Interviewer: What is the target?

Designer: A Knr4/Smi1-like domain-containing protein from Pseudomonadota, possibly just one domain of it.

Interviewer: The target sequence is: MPFPIEEEYILATEKELNLVFPQSFKNKMLEENGGDVFIAEDYWQIFPFFDQSNQKRKIRTCNHLLHETKLARQWVGFPELAIAIARNGCGDYLIFLPYDHTPQTLSDAVYIWFHGTNEIQQVASDFKQLY

The starting binder, a 94-residue minibinder, is: SFLDIFSSEGIREFLSGFSLRKAIRFLSSTYRFYSNFLKRFLELLEEMSEEDKEEVKDERKETERKVAILGELLKEYRKLKENSGDDDDDDDDD

Co-folded model of the target and the binder:
């Protein structure tokens, strides 16, 4: 159901965040900007990049990564530099974390942040393992 | 997937394997997500022409429908929890 997105809108989000997303995640989102994945015994709704190509796309992607990360960072214990990329409906998030030494580059690994315990668990070494 | 079956019946089936506490947490979190999504939707609409608003009215109706279904289910499940005698309920931790 999610539409493809033009690369320019992914680049716009990276510029606004001053971050580079993992290439495998960007490759998936170029073809399907959002959608669901099943991992760690749960369903995860992926947040889209904001697609400003027309009014329907703006509406369909207004719950985009930037907005949802801003909301997630309001939770006590949410990692300060984490980027939220999906939700499971129970308050947990799939996240990317930046490298310690290059904080403008998100690591390829996919993690869960557990709302109830503030635990972080790596669930994939690369997003391509989810598609 | 939960997203593939967005109806009262579909959501009940999805939740049938959850404890009542987990079901309420899911409904509360998901209701908040779609309510916030609708809020952002309406903010964008205020900047649109009447022609553009008409073009996206079905998307608006669908989002409002989702919020209404989740809201009613959340009320129902909270009432079931009250009737079950569970009194350690801090049901609005969100």
């Amino acid at each position: 159901m999610p539409f493809p997105i033009e690369e320019e809108y992914i680049l716009a989000t990276e510029k606004e965040l001053n971050l580079v997303f993992p290439q495998s995640f960007k490759n998936k989102m170029l073809e399907e900007n959002g959608g669901d994945v099943f991992i760690a015994e749960d369903y995860w709704q992926i947040f889209p990049f904001f697609d400003q190509s027309n009014q329907k796309r703006k509406i369909r992607t207004c719950n985009h990564l930037l907005h949802e990360t801003k909301l997630a960072r309001q939770w006590v214990g949410f990692p300060e530099l984490a980027i939220a990329i999906a939700r499971n409906g129970c308050g947990d998030y799939l996240i990317f974390l930046p490298y310690d030494h290059t904080p403008q580059t998100l690591s390829d690994a996919v993690y869960i942040w557990f709302h109830g315990t503030n635990e972080i668990q790596q669930v994939a070494s690369d997003f391509k393992q989810l598609y | 997937s939960f997203l593939d079956i967005f109806s009262s019946e579909g959501i009940r089936e999805f939740l049938s394997g959850f404890s009542l506490r987990k079901a309420i947490r899911f409904l509360s979190s998901t209701y908040r997500f779609y309510s916030n999504f609708l809020k952002r939707f309406l903010e964008l609409l205020e900047e649109m022409s009447e022609e553009d608003k008409e073009e996206v009215k079905d998307e608006r109706k669908e989002t409002e429908r989702k919020v209404a279904i989740l809201g009613e289910l959340l009320k129902e499940y909270r009432k079931l929890k009250e009737n079950s005698g569970d009194d350690d309920d801090d049901d609005d931790d969100d």

Where do they meet?

Designer: The binder's second helix runs from the target's G89–C90 loop, past strand residues Q45 and R87, to C62, N63 and helical I59. Its third helix meets target Q55, K56 and R60. Every structure and binding outcome here is computed, not measured. Each round changes the reference, the best binder so far.

Interviewer: The first round changes R to Q at position 40, E to D at 59 and D to E at 94. Is the binder likely to be stickier?

Designer: No, likely far less sticky. In the second helix, Q40 loses arginine's salt bridge to target E68 and hydrogen bond to the C62 backbone. D59 keeps its bridge to target R60 and position 94 stays unengaged, so position 40 is the suspect, though it isn't isolated.

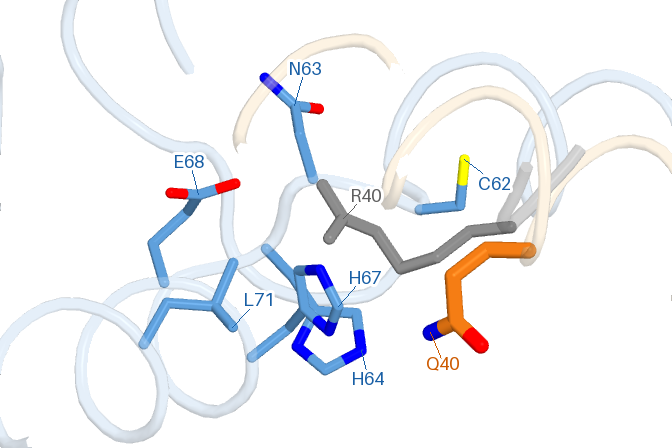
R to Q at position 40 near target C62, H67 and E68, with the old side chain gray, the new orange and target residues blue. Here and below, any dashes link polar atoms that lie close in one sampled model; the discussion ignores those that don't recur across predictions.

Interviewer: Would Y to K at 34 with V to A at 56 mature affinity?

Designer: No, predicted affinity erodes sharply, with no dependable placement of the binder. Reference Y34 hydrogen-bonds to target Q45, while V56, in the third helix, rests against target K56 and I59. Lysine replaces a rigid ring with a flexible charge, and alanine offers less greasy surface; either could matter.

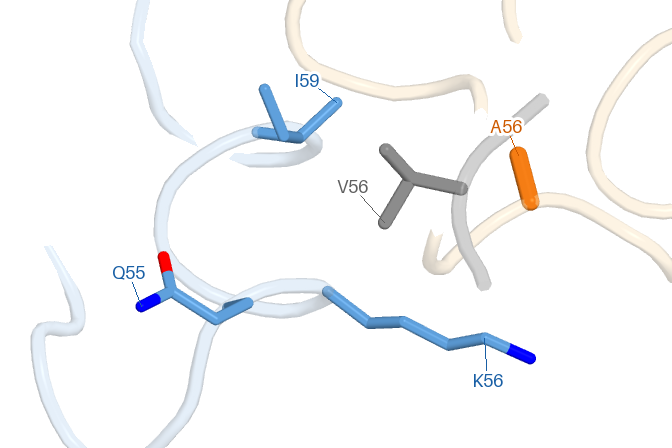
V to A at 56, overlaid on the earlier pose, near target K56 and I59.

Interviewer: Is binding worse or better with F to L at 26 and R to E at 40?

Designer: Predicted to be far worse, and the docking is uncertain. Reference F26 covers target G89 and C90, which leucine may do less well. Glutamate at 40 would bring a negative charge toward target E68, plausibly repelling it.

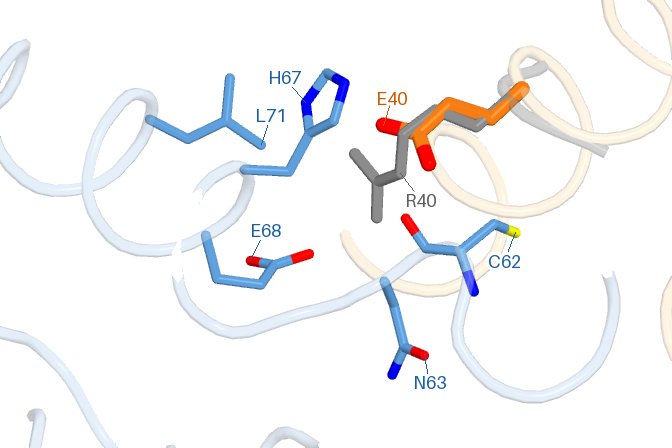
R to E at 40, overlaid on the earlier pose, near target H67 and E68.

Interviewer: Do R to E at 32 and F to S at 37 weaken or strengthen the association?

Designer: Neither, by prediction, so the reference stays. Position 32 loses a glancing contact with target W75, and S37 only grazes target C62 and N63, where phenylalanine sat snugly. New contacts, binder V56 with target Q55 and binder E59 with target I59, may compensate.

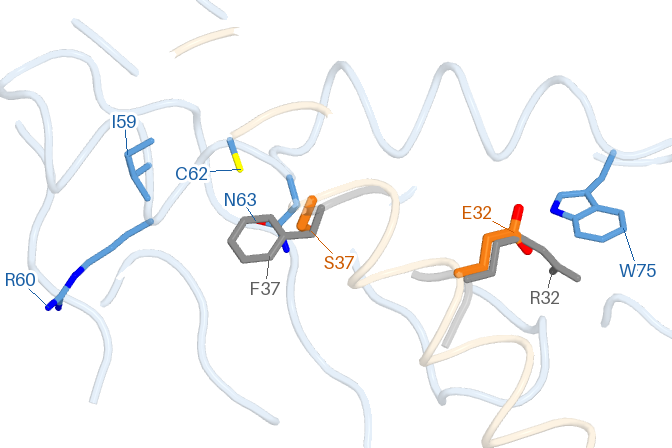
F to S at 37 and R to E at 32, with target C62, N63 and W75.

Interviewer: Are L to S at 3, L to W at 44 and D to L at 52 likely to make it stickier?

Designer: No, likely much less sticky, without a trustworthy pose. In the reference, L3 brushes target D36 and Q45, L44 lies against I59, and D52 against Q55. Tryptophan may crowd I59, but the effects can't be separated.

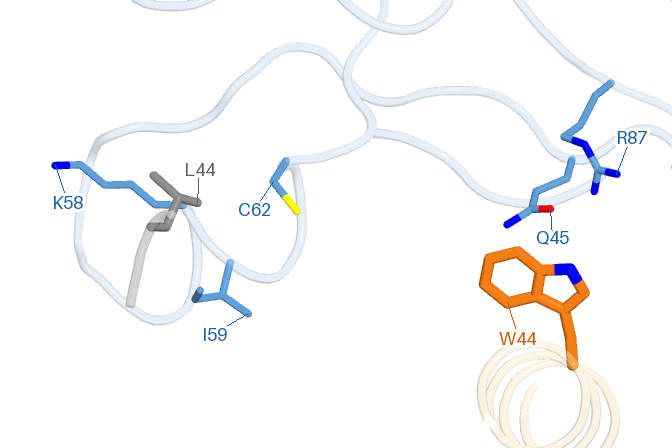
L to W at 44, overlaid on the earlier pose, near target K58, I59 and C62.

Interviewer: Would F to V at 26 with R to Q at 40 be affinity-maturing?

Designer: No, computed affinity drops steeply. The smaller V26 keeps target G89 but loses C90, Q40 again lacks arginine's polar bonds, and binder T30 loses its hydrogen bond to target R87.

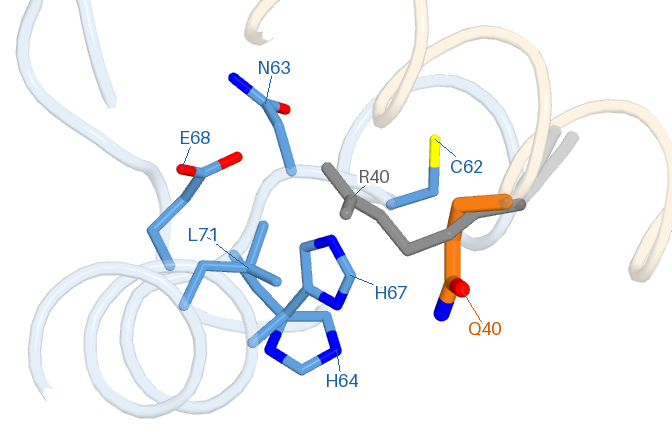
R to Q at 40 beside target C62, N63, H67 and E68.

Interviewer: Is binding worse or better with S to D at 7 and L to I at 44?

Designer: Neither; the prediction is about level, and the reference stands. Loop position 7 has no lasting contact either way. Isoleucine, similarly sized and hydrophobic, still meets target I59, although binder V56 no longer does.

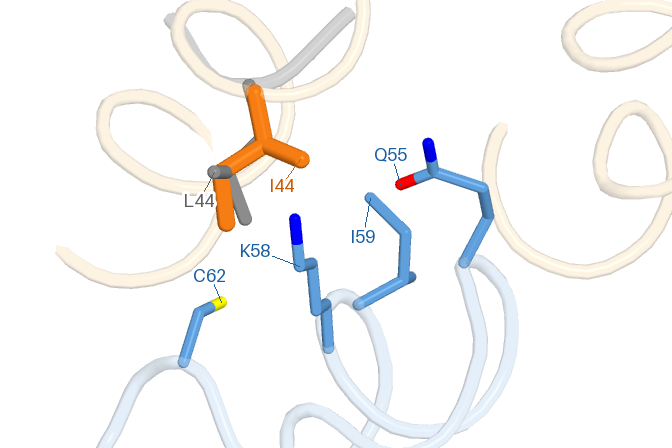
L to I at 44 near target K58, I59 and C62.

Interviewer: Do R to A at 32, R to S at 40 and L to E at 44 weaken or strengthen the association?

Designer: They are expected to weaken it greatly, and no reliable complex emerges. Reference R32 only skims target W75, but serine couldn't span R40's bridge to E68, and glutamate would put a charge against hydrophobic I59.

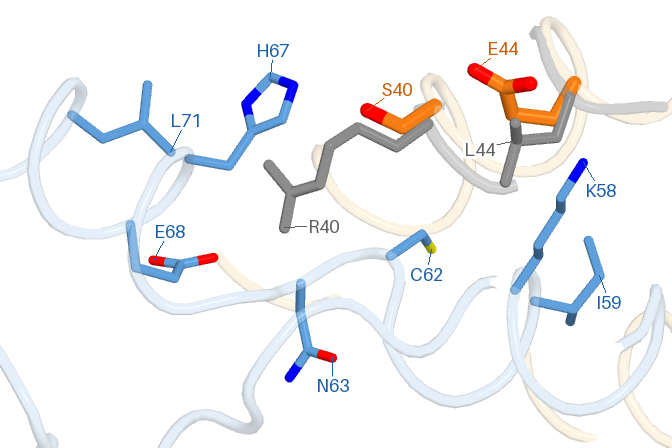
R to S at 40 and L to E at 44, overlaid on the earlier pose, near target I59, C62 and E68.

Interviewer: Are T to N at 30 and E to L at 55 likely to make it stickier?

Designer: Yes, likely stickier, and this becomes the reference. In the second helix, N30 keeps the hydrogen bond to target R87 and adds one to the G89 backbone, as suits an amide that both accepts and donates. Position 55 just grazes target K56 before and after. Binder S1 also settles against target D36, and L44 against C62, so the credit is uncertain.

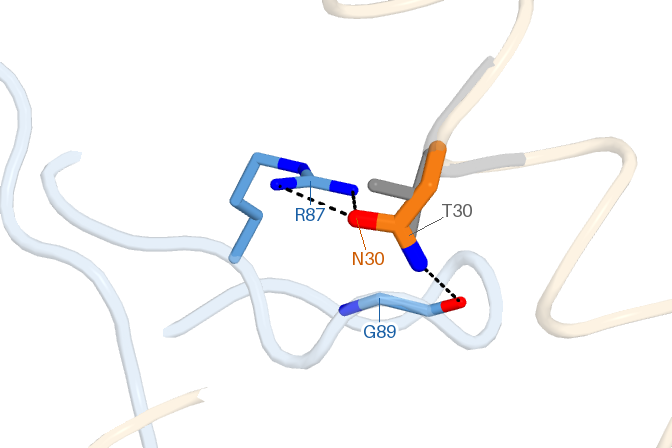
T to N at 30 with target R87 and G89.

Interviewer: Would R to Q at 25 with E to F at 59 mature affinity?

Designer: No, predicted affinity erodes. Q25 still hydrogen-bonds to the target's C90 backbone but loses a salt bridge to D92. F59 trades its bridge to target R60 for nonpolar contact with I59 and R60. Losing those charge pairs probably outweighs the added surface.

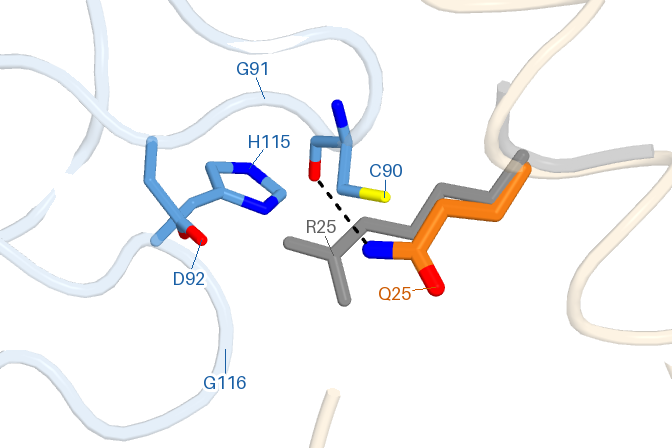
R to Q at 25 near target C90, G91 and D92.

Interviewer: Is binding worse or better with N to W at 36, F to V at 41 and L to E at 44?

Designer: Far worse in the model, which can't place the binder confidently. Reference N36 brushes target L71, while F41 and L44 both cover I59. Shrinking one and charging the other plausibly spoils that hydrophobic patch.

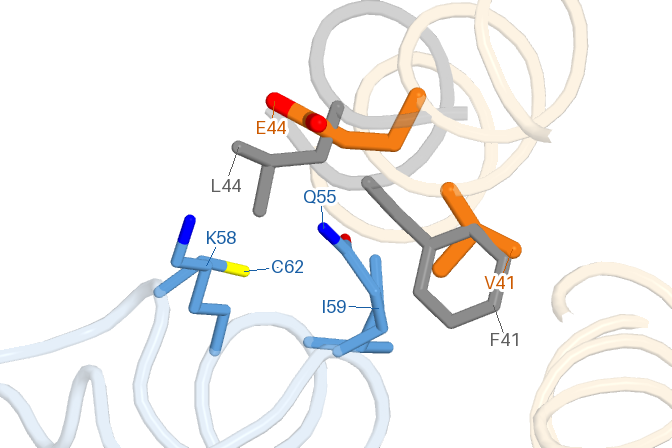
L to E at 44 and F to V at 41, near target K58, I59 and C62.

Interviewer: Do S to E at 1 and F to L at 33 weaken or strengthen the association?

Designer: They are predicted to weaken it severely, leaving the pose unresolved. Reference S1 hydrogen-bonds to target D36, which could repel glutamate. F33 nestles among target Q45, F47, N63, E68 and R87, a space leucine may underfill.

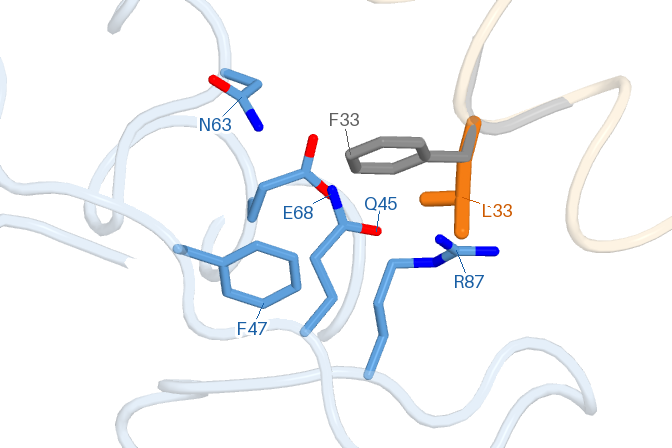
F to L at 33, overlaid on the earlier pose, among target Q45, F47, N63, E68 and R87.

Interviewer: Are M to F at 48 and D to L at 93 likely to make it stickier?

Designer: Yes, likely stickier, so both carry forward. In the loop after the second helix, F48 meets target Q55 and I59 as methionine did, perhaps more snugly. Position 93 loses a backbone hydrogen bond to target H115, and binder S1 its bond to D36, so the contacts don't readily explain the gain.

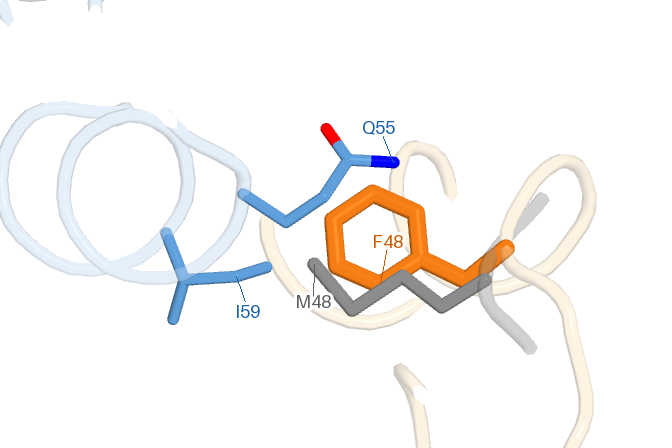
M to F at 48 against target Q55 and I59.

Interviewer: Would F to Q at 26 with D to L at 52 mature affinity?

Designer: No, expected affinity falls heavily, with no credible docking. Glutamine would replace the ring against target C90 with a polar group, and leucine may suit polar target Q55 less than aspartate does.

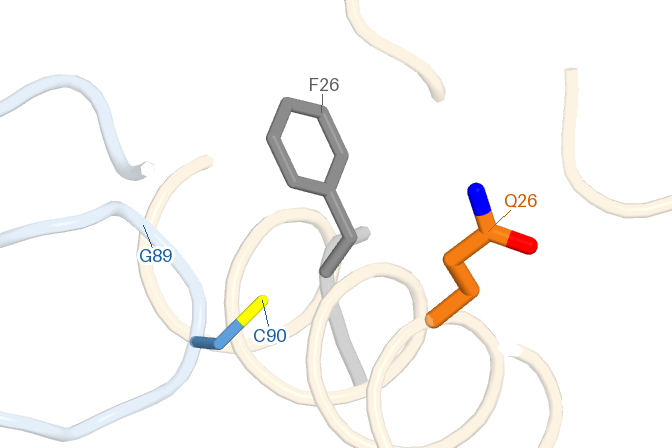
F to Q at 26, overlaid on the earlier pose, near target G89 and C90.

Interviewer: Is binding worse or better with S to H at 1, R to A at 40 and A to K at 68?

Designer: Better, as predicted, and all three join the reference. Position 1 moves from grazing target D36 to resting on Y43, a good partner for histidine's ring. R40 has already lost its polar bonds in the preceding reference, and alanine keeps its contacts with target C62 and H67, which may explain why it is tolerated. Binder K68 makes no lasting contact.

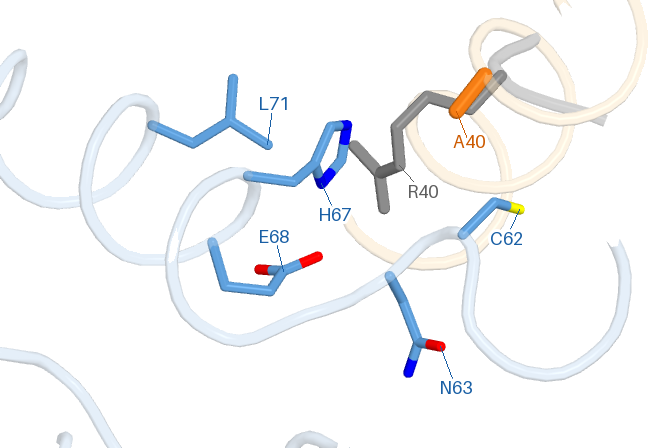
R to A at 40 near target C62, H67 and E68.

Interviewer: Do R to Y at 32 and N to V at 36 weaken or strengthen the association?

Designer: They weaken it greatly in the prediction, and the binder shifts. Position 32 leaves target W75 for R87 and G89, and 36 leaves L71 for R87. New contacts form, but they apparently don't repay losses that include binder H1 with target Y43 and binder S29 with C90 and G91.

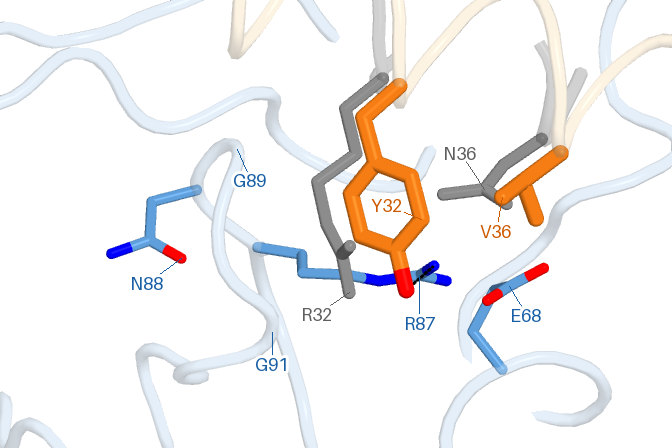
R to Y at 32 and N to V at 36, with the old binder overlaid on the new pose, near target R87 and G89.

Interviewer: Are H to M at 1 and V to Q at 56 likely to make it stickier?

Designer: No, likely far less sticky, and the placement is unreliable. Methionine removes the ring beside target Y43, and glutamine brings an amide to where valine meets target K56 and I59. Either might be responsible.

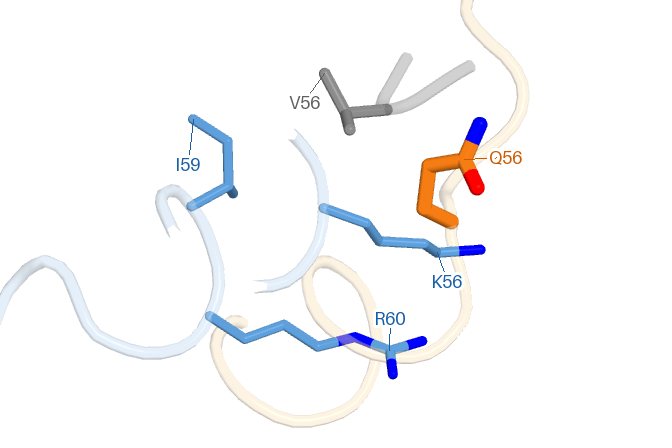
V to Q at 56, overlaid on the earlier pose, near target K56, I59 and R60.

Interviewer: Would S to T at 29 with A to F at 40 mature affinity?

Designer: No, modelled affinity erodes markedly. T29 touches target G89 but loses serine's C90 contact and hydrogen bond to the G91 backbone. F40 keeps target H67 but loses C62. Both larger side chains may fit awkwardly.

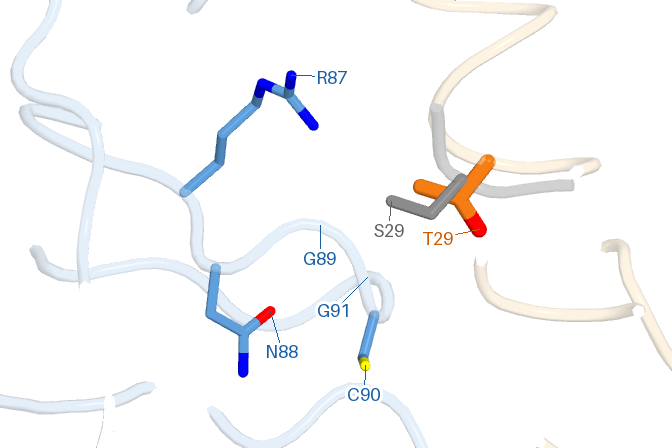
S to T at 29 near target G89, C90 and G91.

Interviewer: Is binding worse or better with A to R at 40 and F to M at 48?

Designer: Predicted to be worse. Both restored residues keep the same partners, and arginine doesn't regain its bridge to target E68. Binder L45 loses target I59, though other contacts return. The result favors A40 and F48 together, without separating them.

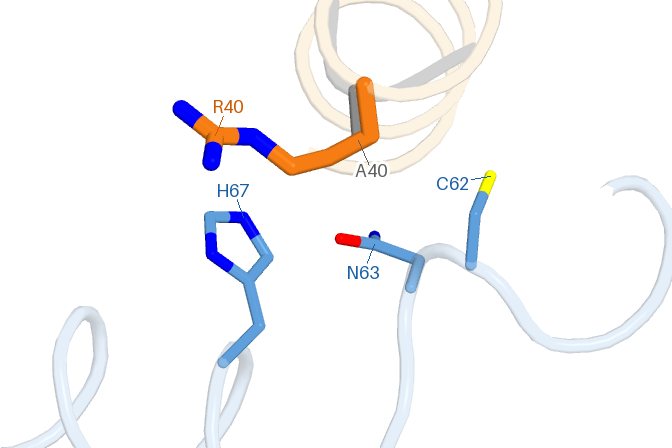
A to R at 40 near target C62, N63 and H67.

Interviewer: Which design comes out best?

Designer: The one from round fifteen, carrying H1, N30, A40, F48, L55, K68 and L93. It is predicted to bind far better than the start, with a confidently modelled interface.

Its sequence is: HFLDIFSSEGIREFLSGFSLRKAIRFLSSNYRFYSNFLKAFLELLEEFSEEDKELVKDERKETERKVKILGELLKEYRKLKENSGDDDDDDDLD

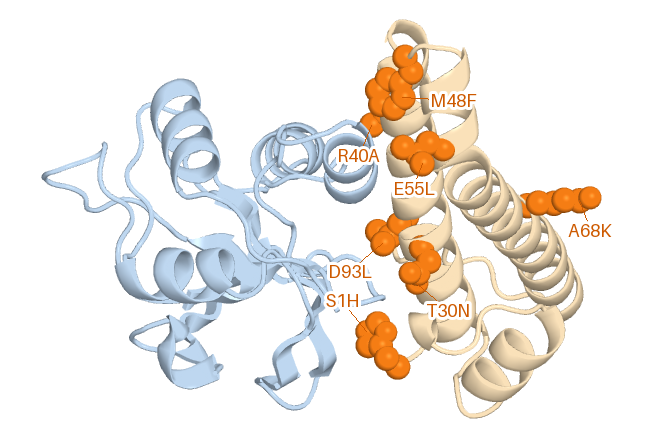
The final complex, with the target pale blue, the binder pale orange and side chains that differ from the start as orange spheres.

Interviewer: What does this target want from a binder?

Designer: The predictions favor hydrophobic cover for target I59, from binder F41, L44, L45, F48 and V56, and a ring at 33 beside target Q45 and R87. They favor S29 and N30 for hydrogen bonds to target G91 and R87, E59 opposite target R60, and histidine at 1 against Y43. Keeping R25, F26 and Y34 looks prudent, while 37 seems tolerant. Position 40 depends on context: arginine suits the early designs, where it reaches target E68, and alanine the later one. Variants with glutamate at 40 or 44, bulky rings at either, or glutamine at 26 or 56 all fare poorly in prediction. Since changes always come in groups, each preference remains an inference.